# Reshaping a minibinder against dihydroneopterin aldolase

The target is dihydroneopterin aldolase from Helicobacter, an enzyme of folate biosynthesis. The sequence used here may represent a single domain.

Target sequence: MKSSVESNKYPESKESYEILLENLIIHAIIGILPSERKNPQRLAITLQATYHTPQNPKALSAISTNPANINQRSTLECENMRDDRSKQHESHKHFLDYALVRDTLVAHLQDSGYGLLEDALDGAIAMLKAAFPTITHITLTLKKPDILAPCCVGVRKSVAF

The site is mostly helical, with loops alongside. It combines nonpolar target residues such as Leu100, Met127, Ala130 and Ala131 with polar ones such as Asp103, Thr104, His108 and Asp111.

The starting design is an 84-residue helical minibinder: DVLGEIRAAARRLIELYQSDGGDERLVRMYLTLLRAKLRFRRRVEEEGEDEEEAERELARWFQEVEPDLREILQEAERRRRRRQ

Folding the sequences together gives this model.
């Protein structure tokens, strides 16, 4: 009477991918010093973001092989309110777009004008999780290559969700 | 200008999101504004569109979004006051 659960309640291991952003250097207003408030400086960014795709359900793949039914089965698409420039939401796997992740992170850091690097890390990580809910782990590193040159200083934060 | 207005609204949305504990409408509006800014930058800087014409188009678009933005901000501000 028991144990029927064990054979079917763990549908397939979730696939997990890690987005890597390396060698990303931008100019931003960041820091608490008066000169930092007035002058953009280089900010070196490293990101490791782990995310799960929804399992590519074999049922949806089987539906996709029936072309007549693909639109009727409400093919799983990542429902977002974005424009559909690329129409990529027709895919059965919903990979995170690493260019979008990069652009979102960069724009946030450039628009926010954070003081402390710790605050920038907290805010950027919260924003990335909100924008990309399938992210399960973030390691974000922010470095200021110039402020104490030749020493490149920075702070790193890792968060599991 | 409209870019300045978009930046100010985006900052306010993120501030309210961090204090409000996860209202999805705040982050969705933030992303909507951010994507519009990124598209504007690409059109002017990478595709060579006339900046004044692109900015007018962005301003028209922002006017269409502004009622929803205002409602979202006002409701979030009321929630924040109740928690004080």
């Amino acid at each position: 009477m028991k144990s029927s659960v064990e054979s079917n309640k763990y549908p397939e291991s979730k696939e997990s991918y890690e987005i890597l952003l390396e060698n990303l250097i931008i100019h931003a207003i960041i820091g608490i010093l008066p000169s930092e408030r007035k002058n953009p400086q280089r900010l070196a960014i490293t990101l490791q973001a782990t995310y799960h795709t929804p399992q590519n359900p074999k049922a949806l793949s089987a539906i996709s092989t029936n072309p007549a039914n693909i639109n009727q089965r409400s093919t799983l698409e990542c429902e977002n309110m974005r424009d559909d420039r690329s129409k990529q939401h027709e895919s059965h796997k919903h990979f995170l777009d690493y260019a979008l992740v990069r652009d979102t992170l960069v724009a946030h850091l450039q628009d926010s004008g954070y003081g402390l690097l710790e605050d920038a890390l907290d805010g950027a990580i919260a924003m990335l999780k909100a924008a990309f809910p399938t992210i399960t782990h973030i390691t974000l590193t922010l470095k200021k290559p110039d402020i104490l040159a030749p020493c490149c200083v920075g702070v790193r934060k890792s968060v599991a969700f | 200008d409209v870019l300045g207005e978009i930046r100010a609204a985006a900052r306010r949305l993120i501030e309210l999101y961090q204090s409000d504990g996860g209202d999805e409408r705040l982050v969705r509006m933030y992303l909507t504004l951010l994507r519009a800014k990124l598209r504007f930058r690409r059109r002017v800087e990478e595709e060579g569109e006339d900046e004044e014409e692109a900015e007018r188009e962005l301003a028209r678009w922002f006017q269409e979004v502004e009622p929803d933005l205002r409602e979202i901000l006002q409701e979030a501000e009321r929630r924040r006051r109740r928690r004080q």

Every structure and outcome below reflects a computer model's view of the interface, and none comes from an experiment. Each variant is built on the best design so far and compared with it.

## Along the binder's helices

The model cannot place the starting design reliably on the target, so its side chains have no contacts we can trust. The first variant puts glutamate in place of Leu34 and tyrosine in place of Leu38, both on binder helix 2. I'd call this pair a loser for predicted binding. The placement stays uncertain, so contacts cannot explain the result.

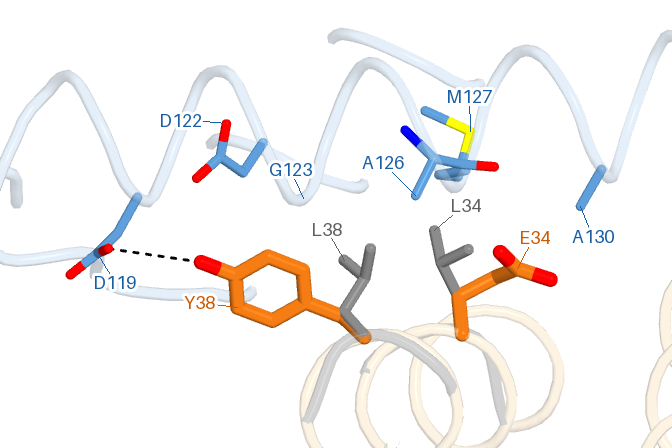
Binder Glu34 and Tyr38 with target Gly123, Ala126 and Met127, with old side chains gray, new ones orange and target residues blue. Dashes in these pictures mark polar contacts in a single prediction; only those that persist from model to model count as bonds in the text.

Next come phenylalanine in place of Tyr30 and histidine in place of Arg42, also on helix 2. Introducing them is predicted to lower binding. The binder gives up a hydroxyl and a dependable positive charge, and still finds no clear position.

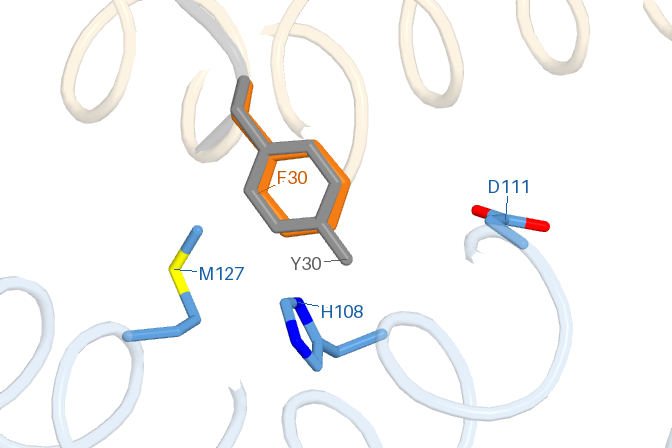
Phenylalanine in place of binder Tyr30, with target His108, Asp111 and Met127.

Now try alanine in place of Arg11 on helix 1 and histidine in place of Arg39 on helix 2. The computed effect on binding is about neutral, so the starting design stays. Neither new residue keeps a consistent contact with the target.

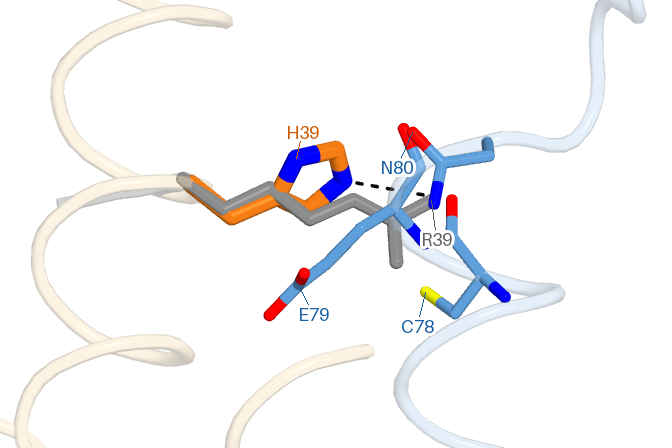
Histidine in place of binder Arg39, with target Cys78, Glu79 and Asn80.

With leucine in place of Ile14 on helix 1 and lysine in place of Leu34, predicted binding is down against the start. One substitution rearranges a nonpolar branch and the other adds a charge, but there is no dependable placement to interpret.

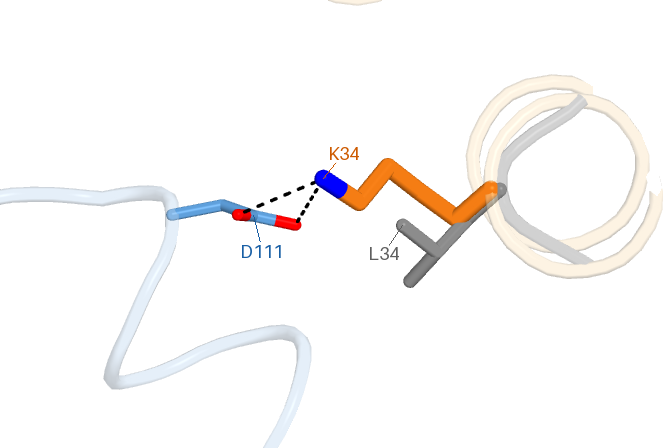
Lysine in place of binder Leu34, with target Asp111.

Take phenylalanine in place of Leu31 on helix 2 and alanine in place of the binder's Glu77 on helix 3. In this model, the pair appears to leave the binder worse at binding. Its position remains unresolved, and so does the cause.

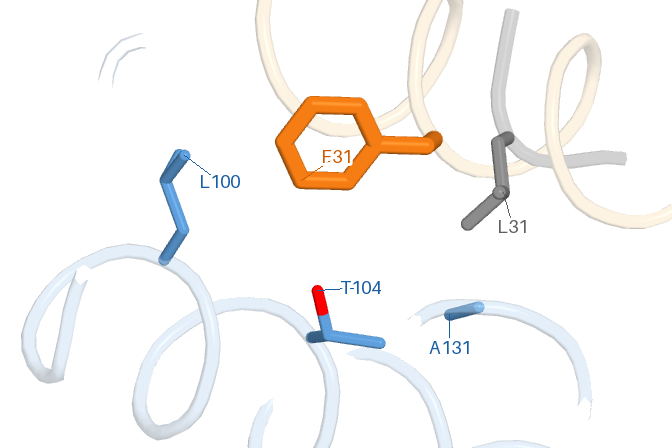
Phenylalanine in place of binder Leu31, with target Leu100, Thr104 and Ala131.

Tyrosine in place of Ile14 adds a ring to helix 1, while glutamate in place of Lys37 reverses a charge on helix 2. I'd call the combination a predicted loss. Once again, the model settles on no arrangement that could show why.

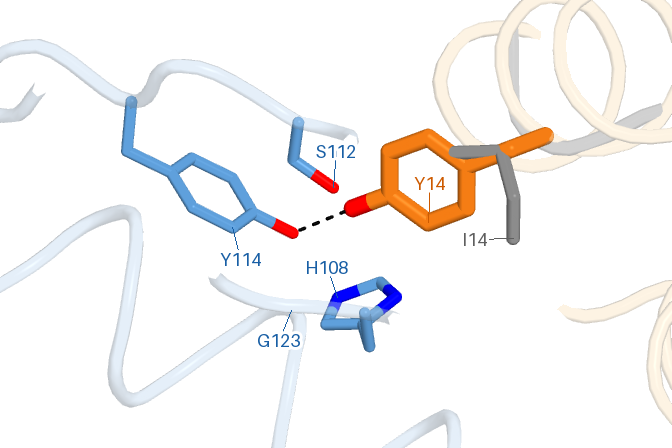
Tyrosine in place of binder Ile14, with target His108, Tyr114 and Gly123.

Another variant has phenylalanine in place of Arg35 on helix 2 and proline in place of Asp50 in a loop. Introducing these is expected to raise binding, and both are carried forward. The binder now has a defined position, with Phe35 resting against target Leu100 and Thr104, while Pro50 makes no lasting contact. An aromatic ring plausibly suits those methyl-bearing side chains better than a charged arginine does. Proline could also help by stiffening the loop, so neither gets sole credit.

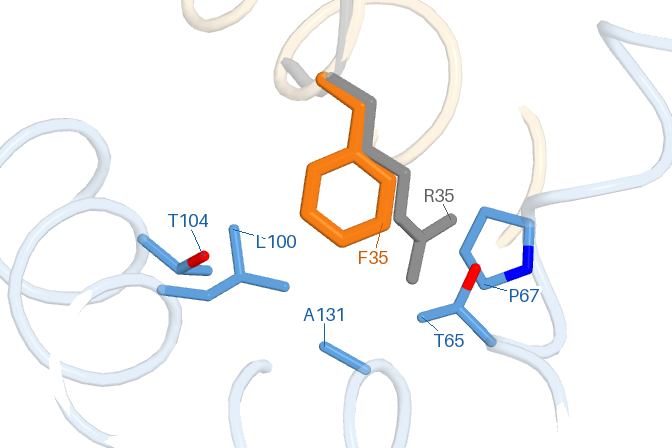
Phenylalanine in place of binder Arg35, with target Pro67, Leu100 and Thr104.

## Around target Asp103 and Asp111, and beyond the site

In the best design so far, binder Arg11 hydrogen-bonds to the backbone of target Asp111, and binder Leu38 lies against target Asp103. Put lysine in place of Arg11 and glutamine in place of Leu38. The effect on modelled binding is strongly detrimental, and the binder loses its defined position. Lysine keeps the charge but may miss the backbone bond, while glutamine may pack less well than leucine.

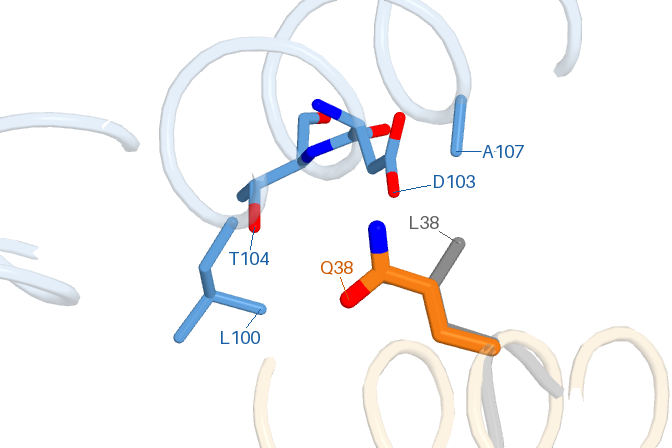
Glutamine in place of binder Leu38, with target Asp103, Thr104 and Ala107.

Binder Glu64, on helix 3, has no regular partner on the target. With glutamine in place of Glu64, predicted binding is roughly flat, and the substitution is not kept. Gln64 finds no partner either, although the binder shifts and its Tyr30 leaves target Met127. The charge at this position seems to matter little.

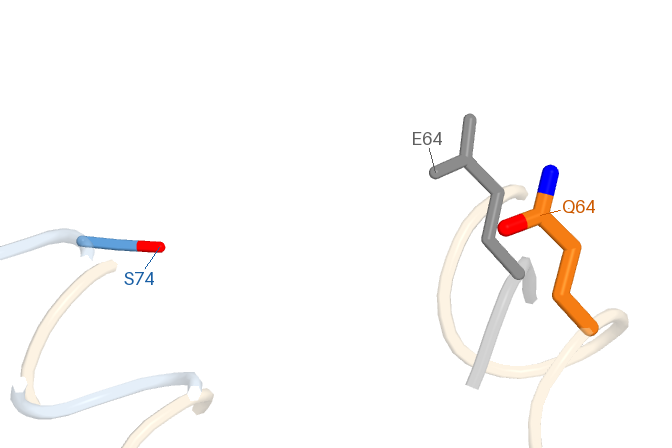
Glutamine in place of binder Glu64, with target Ser74.

Consider tyrosine in place of Arg11 and phenylalanine in place of Tyr30. Arg11 bonds to the target backbone, while Tyr30 hydrogen-bonds to target His108 and leans on both His108 and Met127. In this model, the binder appears far worse at binding and can no longer be placed reliably. Removing the groups behind both hydrogen bonds is a likely cause, though their shares cannot be separated.

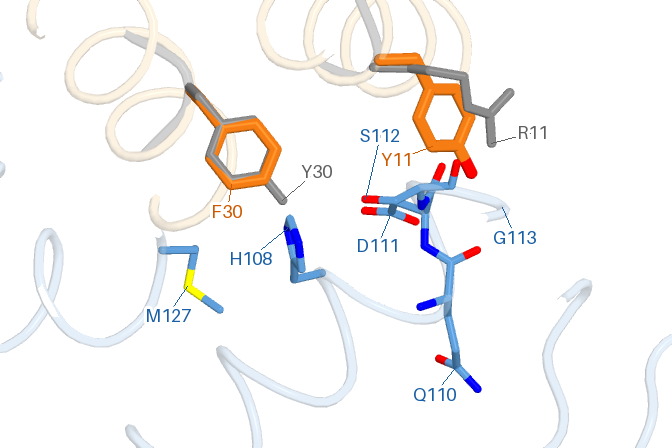
Binder Tyr11 and Phe30 replacing arginine and tyrosine, with target His108, Asp111 and Met127.

## Helix 2 opposite target His108 and Met127

Binder Val27 touches target Ala130, whereas binder Met29 has no stable target contact. The variant has methionine in place of Val27 and phenylalanine in place of Met29. I'd call it a big winner for predicted binding, and both substitutions are kept.

Met27 stretches across target Ala126, Met127 and Ala130, and Phe29 remains unengaged. The binder shifts, bringing its Leu38 onto target Thr104 and its Tyr30 off target Met127. A long, flexible side chain probably covers this nonpolar patch better than valine, but Phe29 may contribute indirectly.

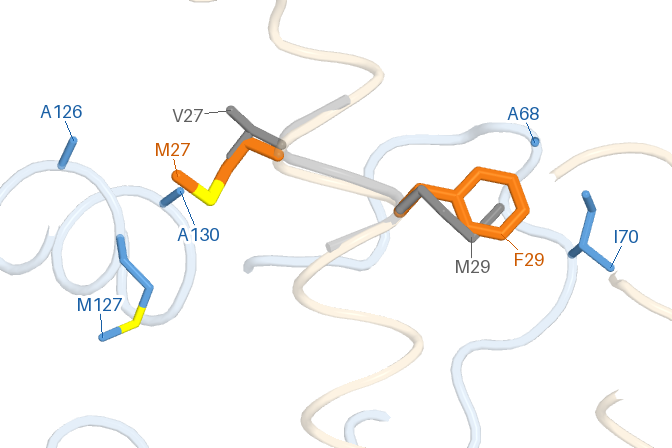
Binder Met27 and Phe29 replacing valine and methionine, with target Ala126, Met127 and Ala130.

Next, put tryptophan in place of Tyr30, which touches and hydrogen-bonds to target His108, and glutamine in place of Arg39, which rests on target Glu77. Introducing them is predicted to lower binding sharply. Trp30 contacts target Ala107, His108 and Met127 without the hydrogen bond, and Gln39 has no steady partner. As the binder moves, its Met27 leaves target Ala130 and its Leu38 leaves target Asp103. The new packing apparently cannot make up for what is lost.

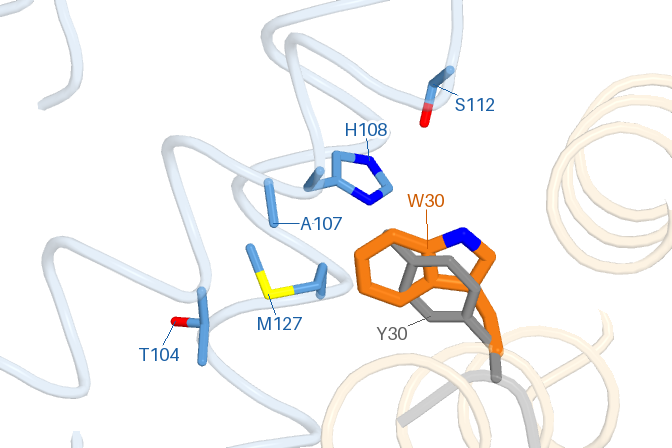
Tryptophan in place of binder Tyr30, with target Ala107, His108 and Met127.

Threonine in place of Arg28, which touches target Thr65, now accompanies phenylalanine in place of Tyr30, the partner of target His108. The computed effect on binding is strongly detrimental. Thr28 loses the loop contact, and Phe30 sits against target His108 and Met127 with no hydroxyl to offer. Binder Leu38 also slips off target Thr104. Either the shorter side chain or the missing hydrogen bond could be responsible.

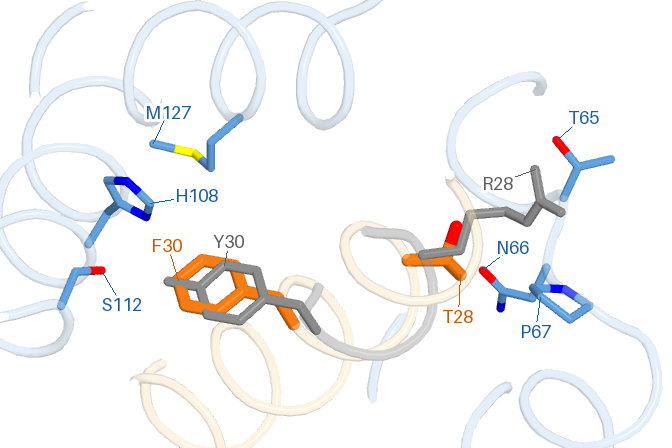
Binder Thr28 and Phe30 replacing arginine and tyrosine, with target Thr65, His108 and Met127.

Binder Leu31 nestles among target Met127, Ala130 and Ala131, while binder Ala36 has no consistent contact. With asparagine in place of Leu31 and leucine in place of Ala36, predicted binding is far down against the best design so far. Asn31 hydrogen-bonds to the backbone of target Met127 but packs only against Ala131, and Leu36 gains no partner. Binder Met27 also loses target Ala130. The new bond probably fails to repay the lost packing and the cost of stripping water from an amide.

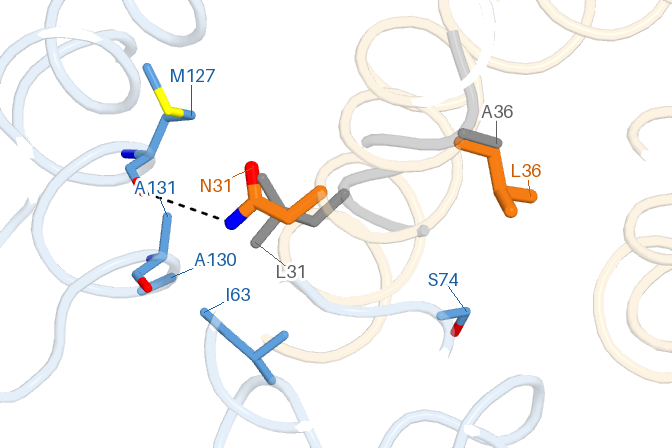
Binder Asn31 and Leu36 replacing leucine and alanine, with target Met127, Ala130 and Ala131.

## Helix 1 and its neighbours, near target Asp111 and Tyr114

Binder Arg7 and Lys37 both form salt bridges with target Asp111. Try methionine in place of Arg7 and glutamine in place of Lys37. In this model, the pair appears to leave the binder worse at binding. The binder shifts, with Met7 only grazing Asp111 and Gln37 hydrogen-bonding to it. Neutral side chains seem a poor exchange for positive charges beside this carboxylate.

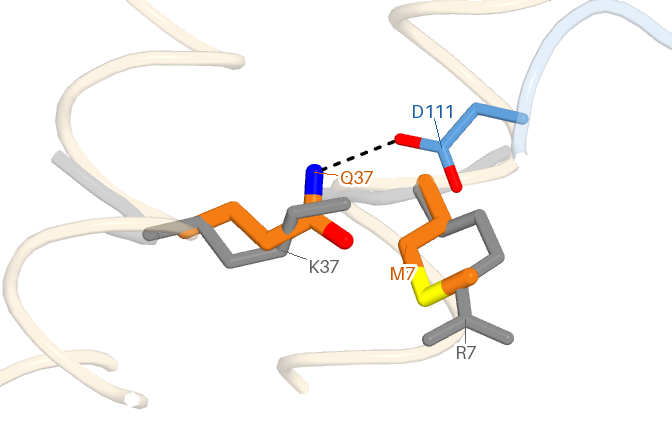
Binder Met7 and Gln37 replacing arginine and lysine, with target Asp111.

Valine in place of Arg7 and phenylalanine in place of Tyr30 alter the partners of target Asp111 and His108, respectively. I'd call this a loser for modelled binding. In the shifted complex, Val7 still touches target Asp111, and Phe30 meets target His108 and Met127. The salt bridge and hydrogen bond at these positions are gone, suggesting that packing alone does not satisfy these polar residues.

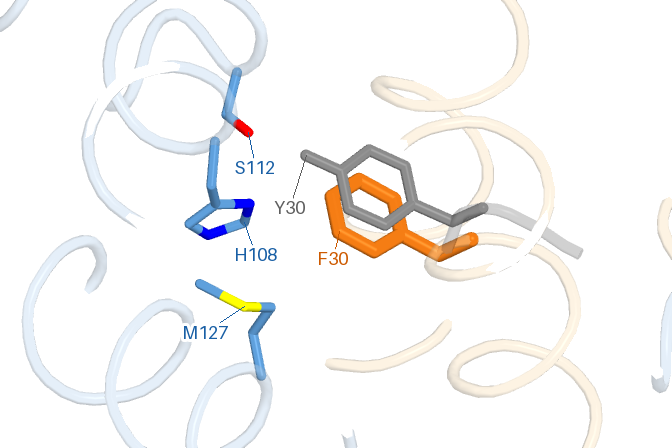
Phenylalanine in place of binder Tyr30, with target His108, Ser112 and Met127.

Now put arginine in place of Gln18, which hydrogen-bonds to target Tyr114, and alanine in place of Leu31, which covers target Met127, Ala130 and Ala131. Introducing these is expected to lower binding. Arg18 lies against Tyr114 without the bond, and Ala31 reaches only Ala131. The binder shifts and gains contacts elsewhere, including its Phe35 with target Phe132, but these apparently do not offset the losses.

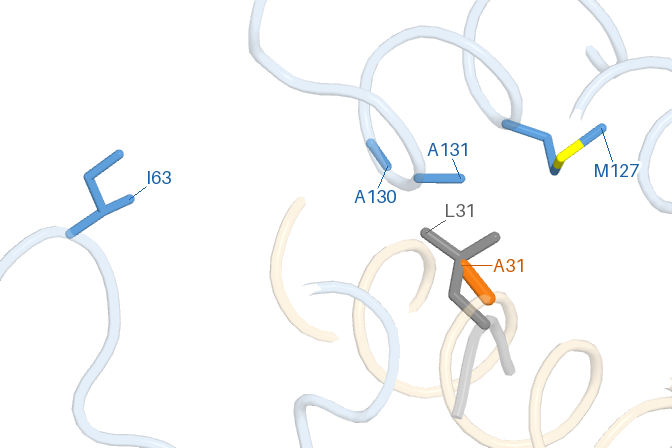
Alanine in place of binder Leu31, with target Met127, Ala130 and Ala131.

Binder Ile14 rests against target His108, and this variant has just phenylalanine in place of Ile14. The predicted effect on binding is favorable, and the substitution is kept. Phe14 touches both His108 and target Gly123, probably using the room left by glycine's lack of a side chain. The gain survives a shift that breaks binder Gln18's bond to target Tyr114 and brings binder Glu46 near the similarly charged target Asp103. Leucine and tyrosine were tried here on the starting design, each with another substitution, so those losses do not rule out a benefit from a ring.

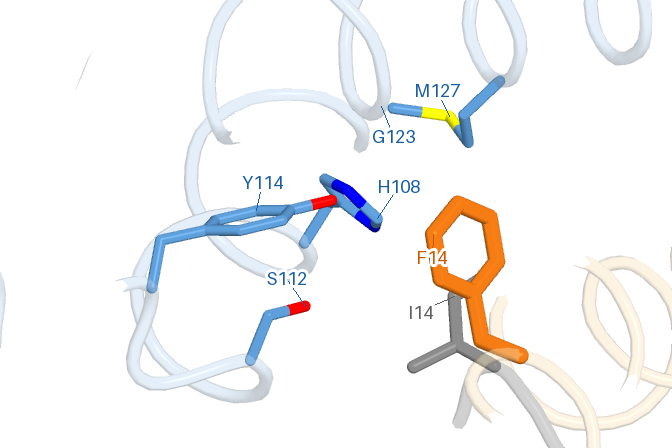
Phenylalanine in place of binder Ile14, with target His108, Tyr114 and Gly123.

## The whole interface

The best design overall carries Phe14, Met27, Phe29, Phe35 and Pro50. It is predicted to bind far better than the start, and the model is confident of its interface.

Final sequence: DVLGEIRAAARRLFELYQSDGGDERLMRFYLTLLFAKLRFRRRVEEEGEPEEEAERELARWFQEVEPDLREILQEAERRRRRRQ

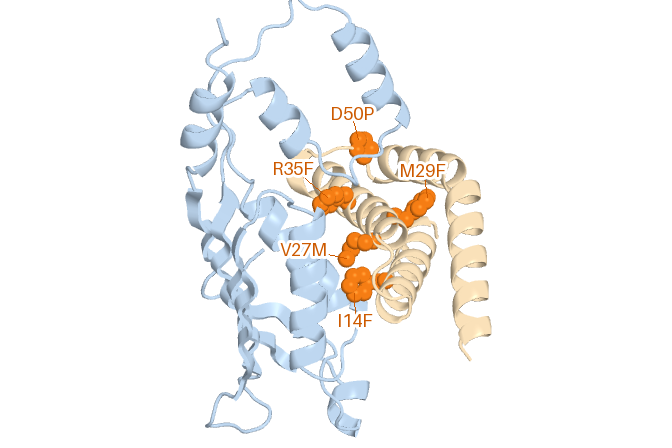
The final complex, with the target pale blue, the binder pale orange and side chains that differ from the start as orange spheres.

The predictions favor a nonpolar face on binder helix 2. Methionine at 27 and leucine at 31 cover the target patch around Met127 and Ala130, while phenylalanine at 35 and leucine at 38 span target Leu100, Asp103 and Thr104. Binder Arg28 and Thr32 meet the target loop at Pro67 and Ile70. On helix 1, phenylalanine at 14 is the only improvement tested on its own.

They also favor specific polar partners: tyrosine at binder position 30 to hydrogen-bond with target His108, and positive side chains around target Asp111. In the final design, binder Arg7 touches that aspartate, Arg11 bonds to its backbone and Lys37 supplies the salt bridge.

The predictions argue against phenylalanine or tryptophan at binder position 30, small or polar residues at 31, polar replacements at 38, and removing the positive charges at 7 and 37. These warnings all come from paired substitutions, so the blame on any one position is an inference. Overall, the model favors extending nonpolar coverage while keeping the polar bonds to target His108 and Asp111.